Designing a minibinder against a PIG-L family deacetylase

The target, a PIG-L family deacetylase from Bacillota: MYKEERKKYMENVLVIGAHPDDIELGCIGTVLKLKSAGKKIIYLVMTNGGNWEKKTYIDRLCETKNAVNSVNFDEVIIGNIKDGHLLHNPKTIDYLSNIIKKYEIDTVLCQYFKDSHQDHVNVGLSAISISSICENLLFYESLTSTEFIPNLFIDISDFEEQKKSLLRKYTSQIEKYKKRNQNLLSYIEAKDKLNGIKSCSNYSEGLMIYKMKG

The starting 91-residue minibinder: MKLAKLIVKRTDSDASEGEKNQLQVNAYENEAGEVRVRLNAGENSQLPWGIIIDFDTPEDAIEAVKEILEMSKELLRRHGINEIESSLKIY

The predicted pose of the binder on its target:
Amino acid sequence: MYKEERKKYMENVLVIGAHPDDIELGCIGTVLKLKSAGKKIIYLVMTNGGNWEKKTYIDRLCETKNAVNSVNFDEVIIGNIKDGHLLHNPKTIDYLSNIIKKYEIDTVLCQYFKDSHQDHVNVGLSAISISSICENLLFYESLTSTEFIPNLFIDISDFEEQKKSLLRKYTSQIEKYKKRNQNLLSYIEAKDKLNGIKSCSNYSEGLMIYKMKG
Amino acid sequence: MKLAKLIVKRTDSDASEGEKNQLQVNAYENEAGEVRVRLNAGENSQLPWGIIIDFDTPEDAIEAVKEILEMSKELLRRHGINEIESSLKIY
């Protein structure tokens, strides 16, 4: 009988969103599951909320605080890029590379690069550009993603209620969709349920593997 | 290199000693040239905590600390907390 002690995979995870709530919508169930397994998670939102004229910076910071208080992230970082100004360029790549090196990141979770929002496209492409210095890169779905076809499903059944609780902290986003006659929480729950059906679980999050070390 | 330090604490009689040191905000530039603002607060704080914000310039970081001061006063007022003390040092 052979007993094998293997190095655990996905030990130091960087989760990247372009804007506040991107991570929570797309993969927070996966993140909560990783935290429950003792993994180290660095939470990064690329924009710093510099939209002073609309006062959305203050409200978004409060929403982020409320969400991160309920999750024991190892670090929460808000980047230095203004909304709509996220580019796939050397400055963005260097910023991400420095974070990967500093925290010894082996796994990146980032939103998918085929998207109608330019910031989502550019952060996804930037993740590809730095994929050579980490072991794993996986994409999560944004509301605006196109051609997102999951090839990995994460059973989040034990975390779905906590995910919904976190999403409720983003009251500005809930009100935005409500003004469009859309129920954001119902949409996300339905998406998670559909992914669950595809993967023999009550609720799942779908991911697309770009690169994974076996 | 220190750029700014902000402390905001509640002083009302309902607060425990830990709650009276509710928010400490440090703006700094490190040897790698990163310009950062770090927010730390007490466990039961009504204020943001456990967050690092990156900035392009020291001037932007210092301005953000001033905005955080005003935001903190507003958040505390929304929760009925009007007895506060604050100190802001610019280096």

The site centres on a target strand, E75 to I78, which pairs with the binder's fourth strand through backbone hydrogen bonds. On one side lies a target helix bearing Y57, I58, L61 and K65, and on the other a helix bearing K91, Y95, N98 and K102. All structures and outcomes here come from computation, with nothing measured experimentally. Each variant is compared with the baseline, the best design up to that point.

The first variant, R36Q + R38M, alters the binder's third strand, where R36 sits near the like charge of target K102 and R38 forms a salt bridge with target E75. The pair is predicted to destabilize the complex severely. No reliable pose emerges. Losing the salt bridge may outweigh any relief from repulsion, though the two effects cannot be separated.

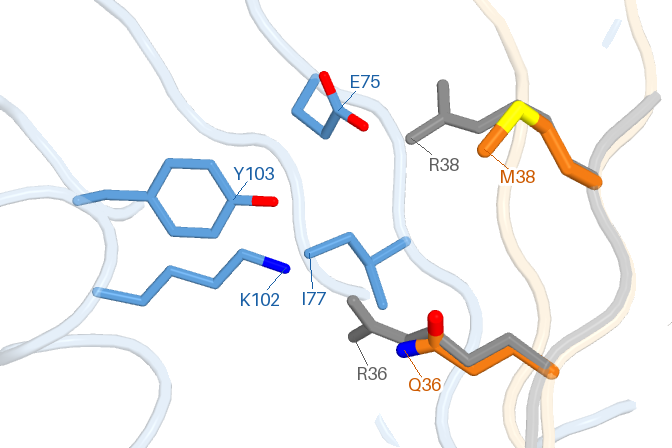
R36Q + R38M overlaid on the baseline pose, with old side chains gray, new ones orange, and target E75, I77, K102 and Y103 blue. Each close-up shows one of several predicted models, with close polar atoms joined by dashes; the text counts only contacts that most of the models share.

A32Y enlarges a binder loop residue that has no lasting contact with the target. The result is a poorer predicted binder. Its placement is uncertain, so contacts cannot explain why.

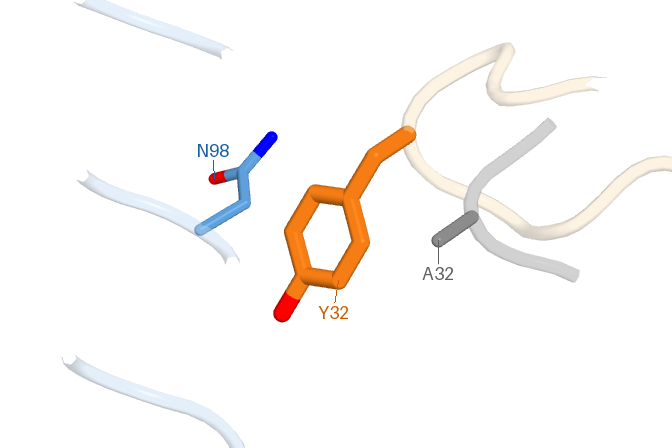
A32Y beside target N98.

I51Y + F55L changes the binder's fourth strand, where I51 rests against target L61 and I78 and F55 grazes target N80. The modelled interface deteriorates sharply. There is no dependable pose to inspect, but tyrosine may be too bulky for the space that isoleucine fills.

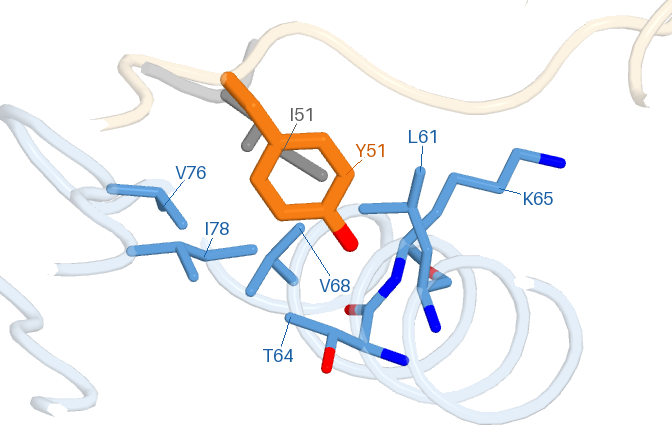
I51Y overlaid on the baseline pose, among target L61, T64, K65 and I78.

N30D + M71E replaces N30, a second-strand binder residue without a steady partner, and M71, which leans from the binder's helix onto target I58. This is a far better predicted binder and becomes the baseline. E71 lies against target T56, Y57 and I58 and hydrogen bonds to the backbone of the latter two, while D30 brushes target K102. Binder A32 and E34 also engage the target's Y95 to N98 stretch. A carboxylate suits the exposed amides at the start of a helix, so E71 plausibly caps the target helix, although D30 may share the credit.

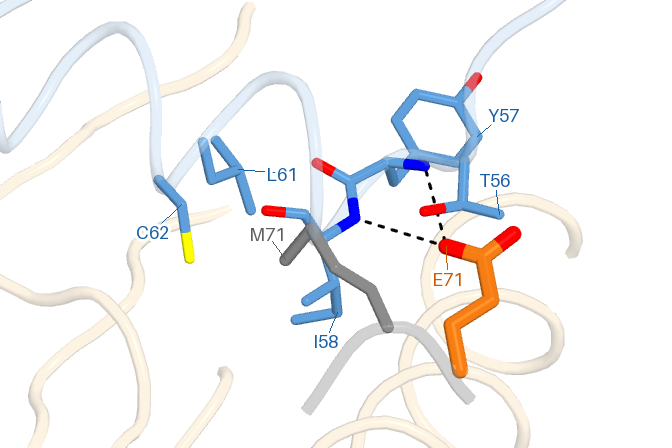
M71E with target T56, Y57 and I58.

In L47I + I52T, binder loop residue L47 has no regular contact, whereas I52 pairs with the backbone of target V76 and I78 and covers I77. The modelled interface deteriorates badly. The binder finds no convincing pose, perhaps because the smaller, polar threonine shields the paired strands less well.

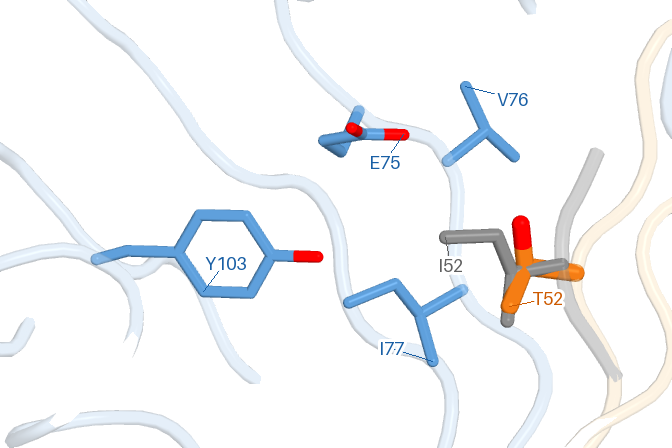
I52T overlaid on the baseline pose, near target V76, I77 and Y103.

E34D shortens a third-strand binder residue that touches target Y95 and hydrogen bonds to N98. Predicted stability is essentially unchanged, and E34 stays. D34 and binder D30 now form salt bridges with target K102, apparently balancing the contacts lost at Y95 and N98.

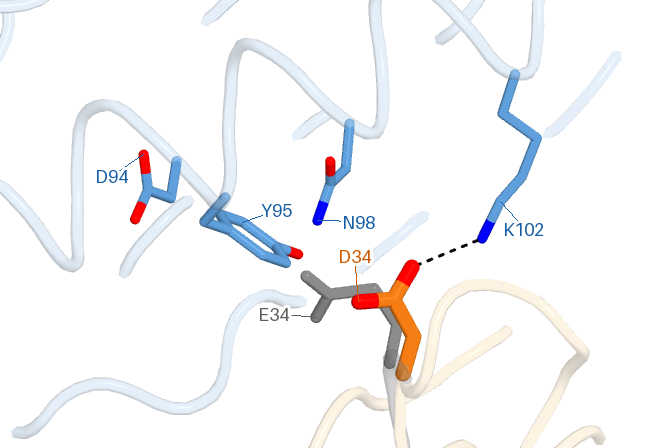
E34D with target Y95, N98 and K102.

W49S + I68S trims binder loop residue W49, which lies on target K65, and helix residue I68, which lies on target Y57. Together they are predicted to destabilize the complex greatly. S49 loses hold of the target, S68 meets target I58 instead, and other contacts shift. Reduced hydrophobic cover for Y57 is a possible cause, but neither substitution is tested alone.

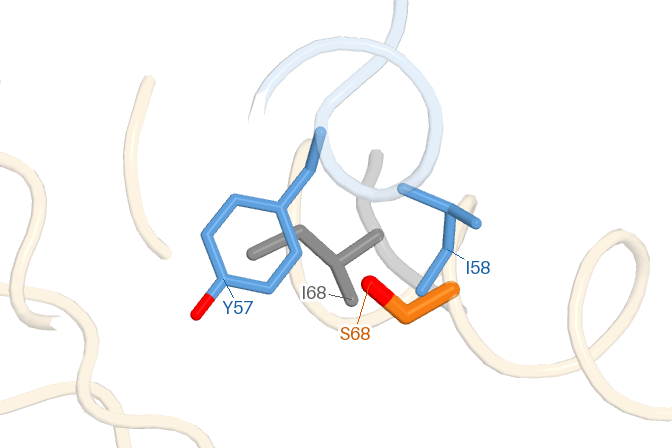
I68S with target Y57 and I58.

A32Y + I53L alters binder A32, now resting on target N98, and fourth-strand I53, which touches target L61 and N80. The modelled interface holds level, and neither is kept. Y32 extends across target N98, K101 and K102. L53 meets target Y57, L61 and I78, while binder I51 loses I78, so gains and losses may cancel.

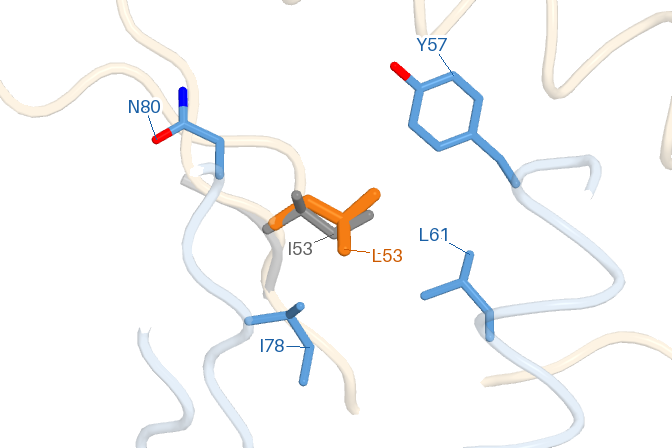
I53L among target Y57, L61, I78 and N80.

Next comes A32Y alone, replacing the same alanine against target N98. It is predicted to stabilize the complex and is carried forward. The ring again reaches target N98, K101 and K102, probably using the lysines' nonpolar stems, and binder D30 gains a salt bridge with K102. This suggests that I53L offsets the benefit in the previous variant. Since A32Y fares worse in the starting design, its value seems to depend on N30D + M71E first settling this loop against the target.

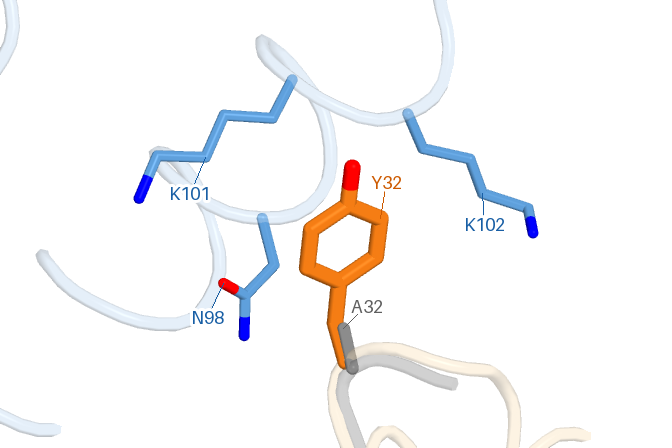
A32Y with target N98, K101 and K102.

E34L + W49D exchanges the binder glutamate contacting target Y95 and N98 and the tryptophan lying on target K65. The modelled interface improves, and both join the baseline. L34 nestles among target Y95, N98, I99 and K102, and D49 makes a backbone hydrogen bond with K65. Leucine likely suits that partly hydrophobic patch, and aspartate the nearby lysine's charge, but their separate shares are unknown.

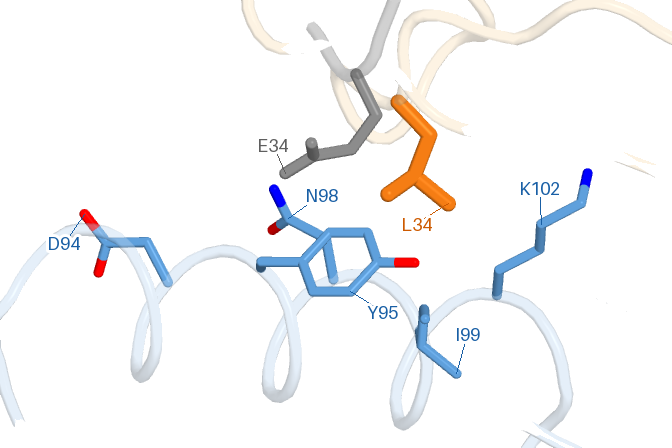
E34L among target Y95, N98, I99 and K102.

R36I removes a binder arginine that lies against target K102 and hydrogen bonds to Y103. This yields a poorer predicted binder. I36 only skims K102, and binder L34 loses its contact there too. The arginine's reach and hydrogen bond seem to be worth more than the repulsion costs.

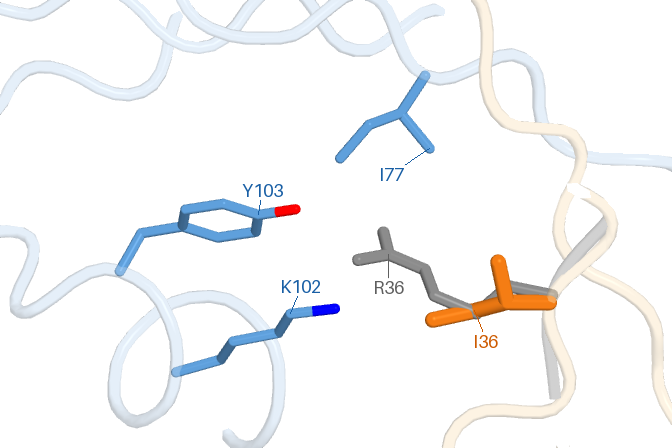
R36I with target I77, K102 and Y103.

I51A + I53H returns to the binder's fourth strand, where I51 touches target L61, T64, K65 and I78, and I53 touches target Y57, L61 and N80. The combination is predicted to destabilize the complex. A51 scarcely reaches target L61 and V76, and H53 trades L61 for I78. Thinner hydrophobic packing around L61 is the likely cost.

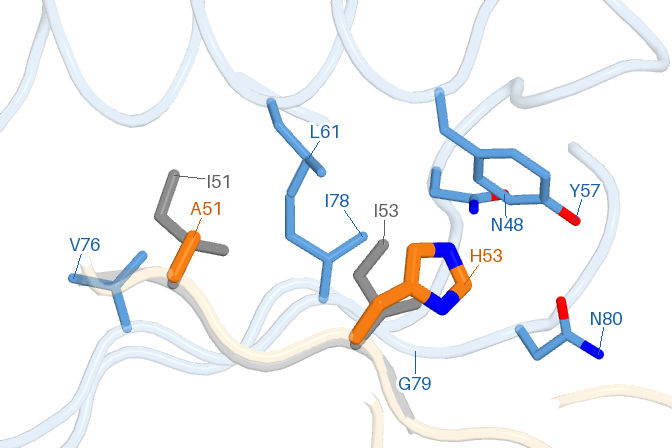
I51A + I53H with target Y57, L61, V76, I78 and N80.

L39F + I53V changes two binder strand residues that both contact target L61. Predicted binding hardly moves, so the baseline stands. Both new side chains still reach L61, although V53 gives up target Y57. Some change in size appears tolerable while L61 stays covered.

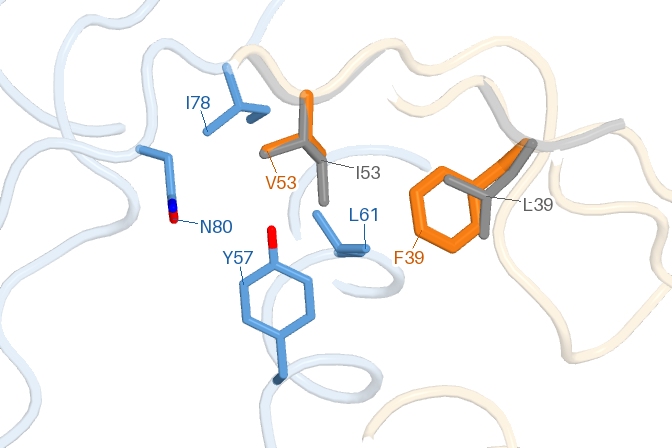
L39F + I53V with target Y57, L61, I78 and N80.

D30E + E67Q lengthens the binder acid paired with target K102 and neutralizes a helix residue beside target Y57. The modelled interface is neither better nor worse, and the pair is set aside. E30 preserves the salt bridge, while Q67 touches Y57 only lightly. Either acid seems able to serve at position 30.

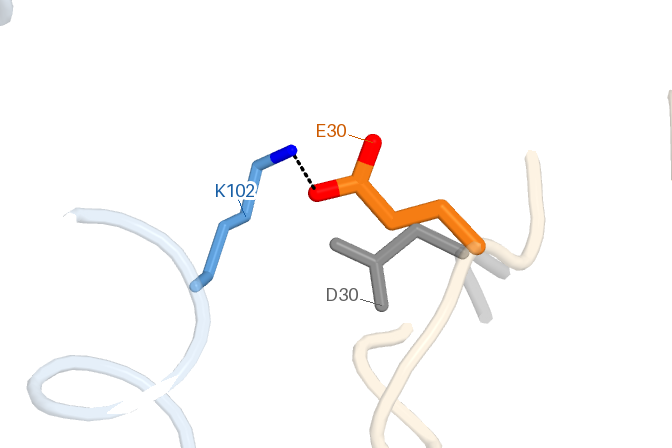
D30E with target K102.

L34F puts a ring where the binder's leucine meets target Y95, N98, I99 and K102. The variant is a comparable predicted binder, and leucine remains. F34 touches the same residues, suggesting that extra bulk adds little.

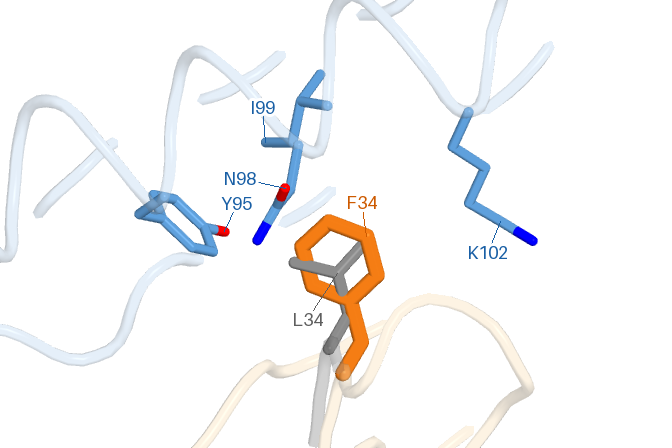
L34F among target Y95, N98, I99 and K102.

D56L replaces a binder loop aspartate that forms a salt bridge with target K91. Predicted stability stays much the same, and D56 is retained. L56 settles on target I81 and Y95, where hydrophobic contact may compensate for the lost charge pair.

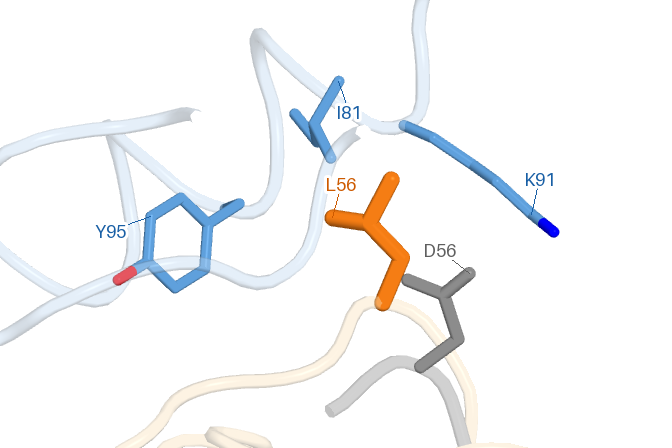
D56L with target I81, K91 and Y95.

R36L + R78H replaces binder R36, which contacts target K102 and Y103, and helix residue R78, which forms a salt bridge with target D59. The modelled interface deteriorates steeply. L36 hardly reaches K102, and H78 has no stable partner. Losing polar links on both flanks of the site probably accounts for the drop.

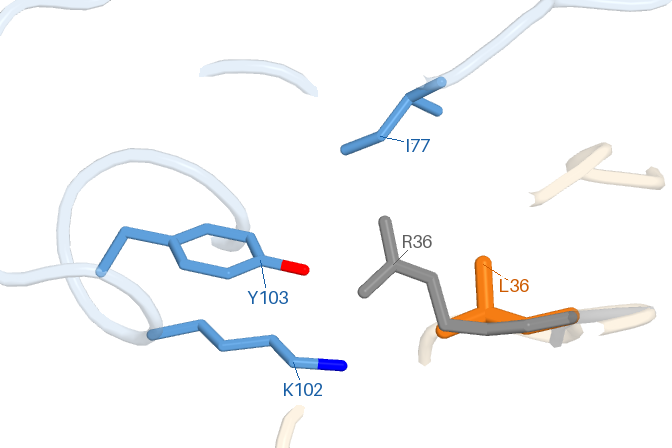
R36L with target I77, K102 and Y103.

The best design of the series carries N30D + A32Y + E34L + W49D + M71E. It is a far better predicted binder than the start, with a confidently modelled interface.

Its sequence: MKLAKLIVKRTDSDASEGEKNQLQVNAYEDEYGLVRVRLNAGENSQLPDGIIIDFDTPEDAIEAVKEILEESKELLRRHGINEIESSLKIY

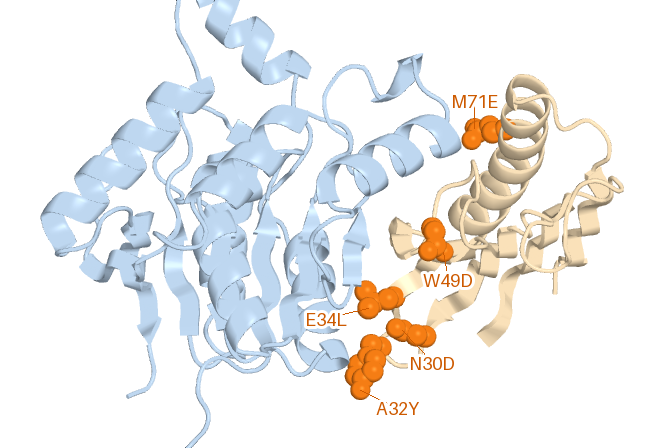
The final complex, with the target pale blue, the binder pale orange and side chains that differ from the start as orange spheres.

Against this target, the predictions favor a binder strand that pairs with target V76 and I78 through the backbone of I52 and D54. They favor aliphatic side chains at binder positions 51 to 53 to cover target L61, I77 and I78. On the binder's helix, the preferred set is hydrophobic I68 against target Y57, E71 at the backbone of target Y57 and I58, and R78 opposite target D59.

On the other flank, the predictions favor an acid at binder position 30 for target K102, tyrosine at 32 once that loop is seated, and leucine or phenylalanine at 34. Arginines at binder positions 36 and 38 reach target Y103 and E75. Position 56 accepts aspartate or leucine, and 49 need not be aromatic. The predictions argue against an aliphatic replacement for R36. With less certainty, since the evidence comes from paired substitutions, they also disfavor a tiny or bulky residue at binder position 51, small polar residues at 52 or 68, and giving up the salt bridges of R38 and R78.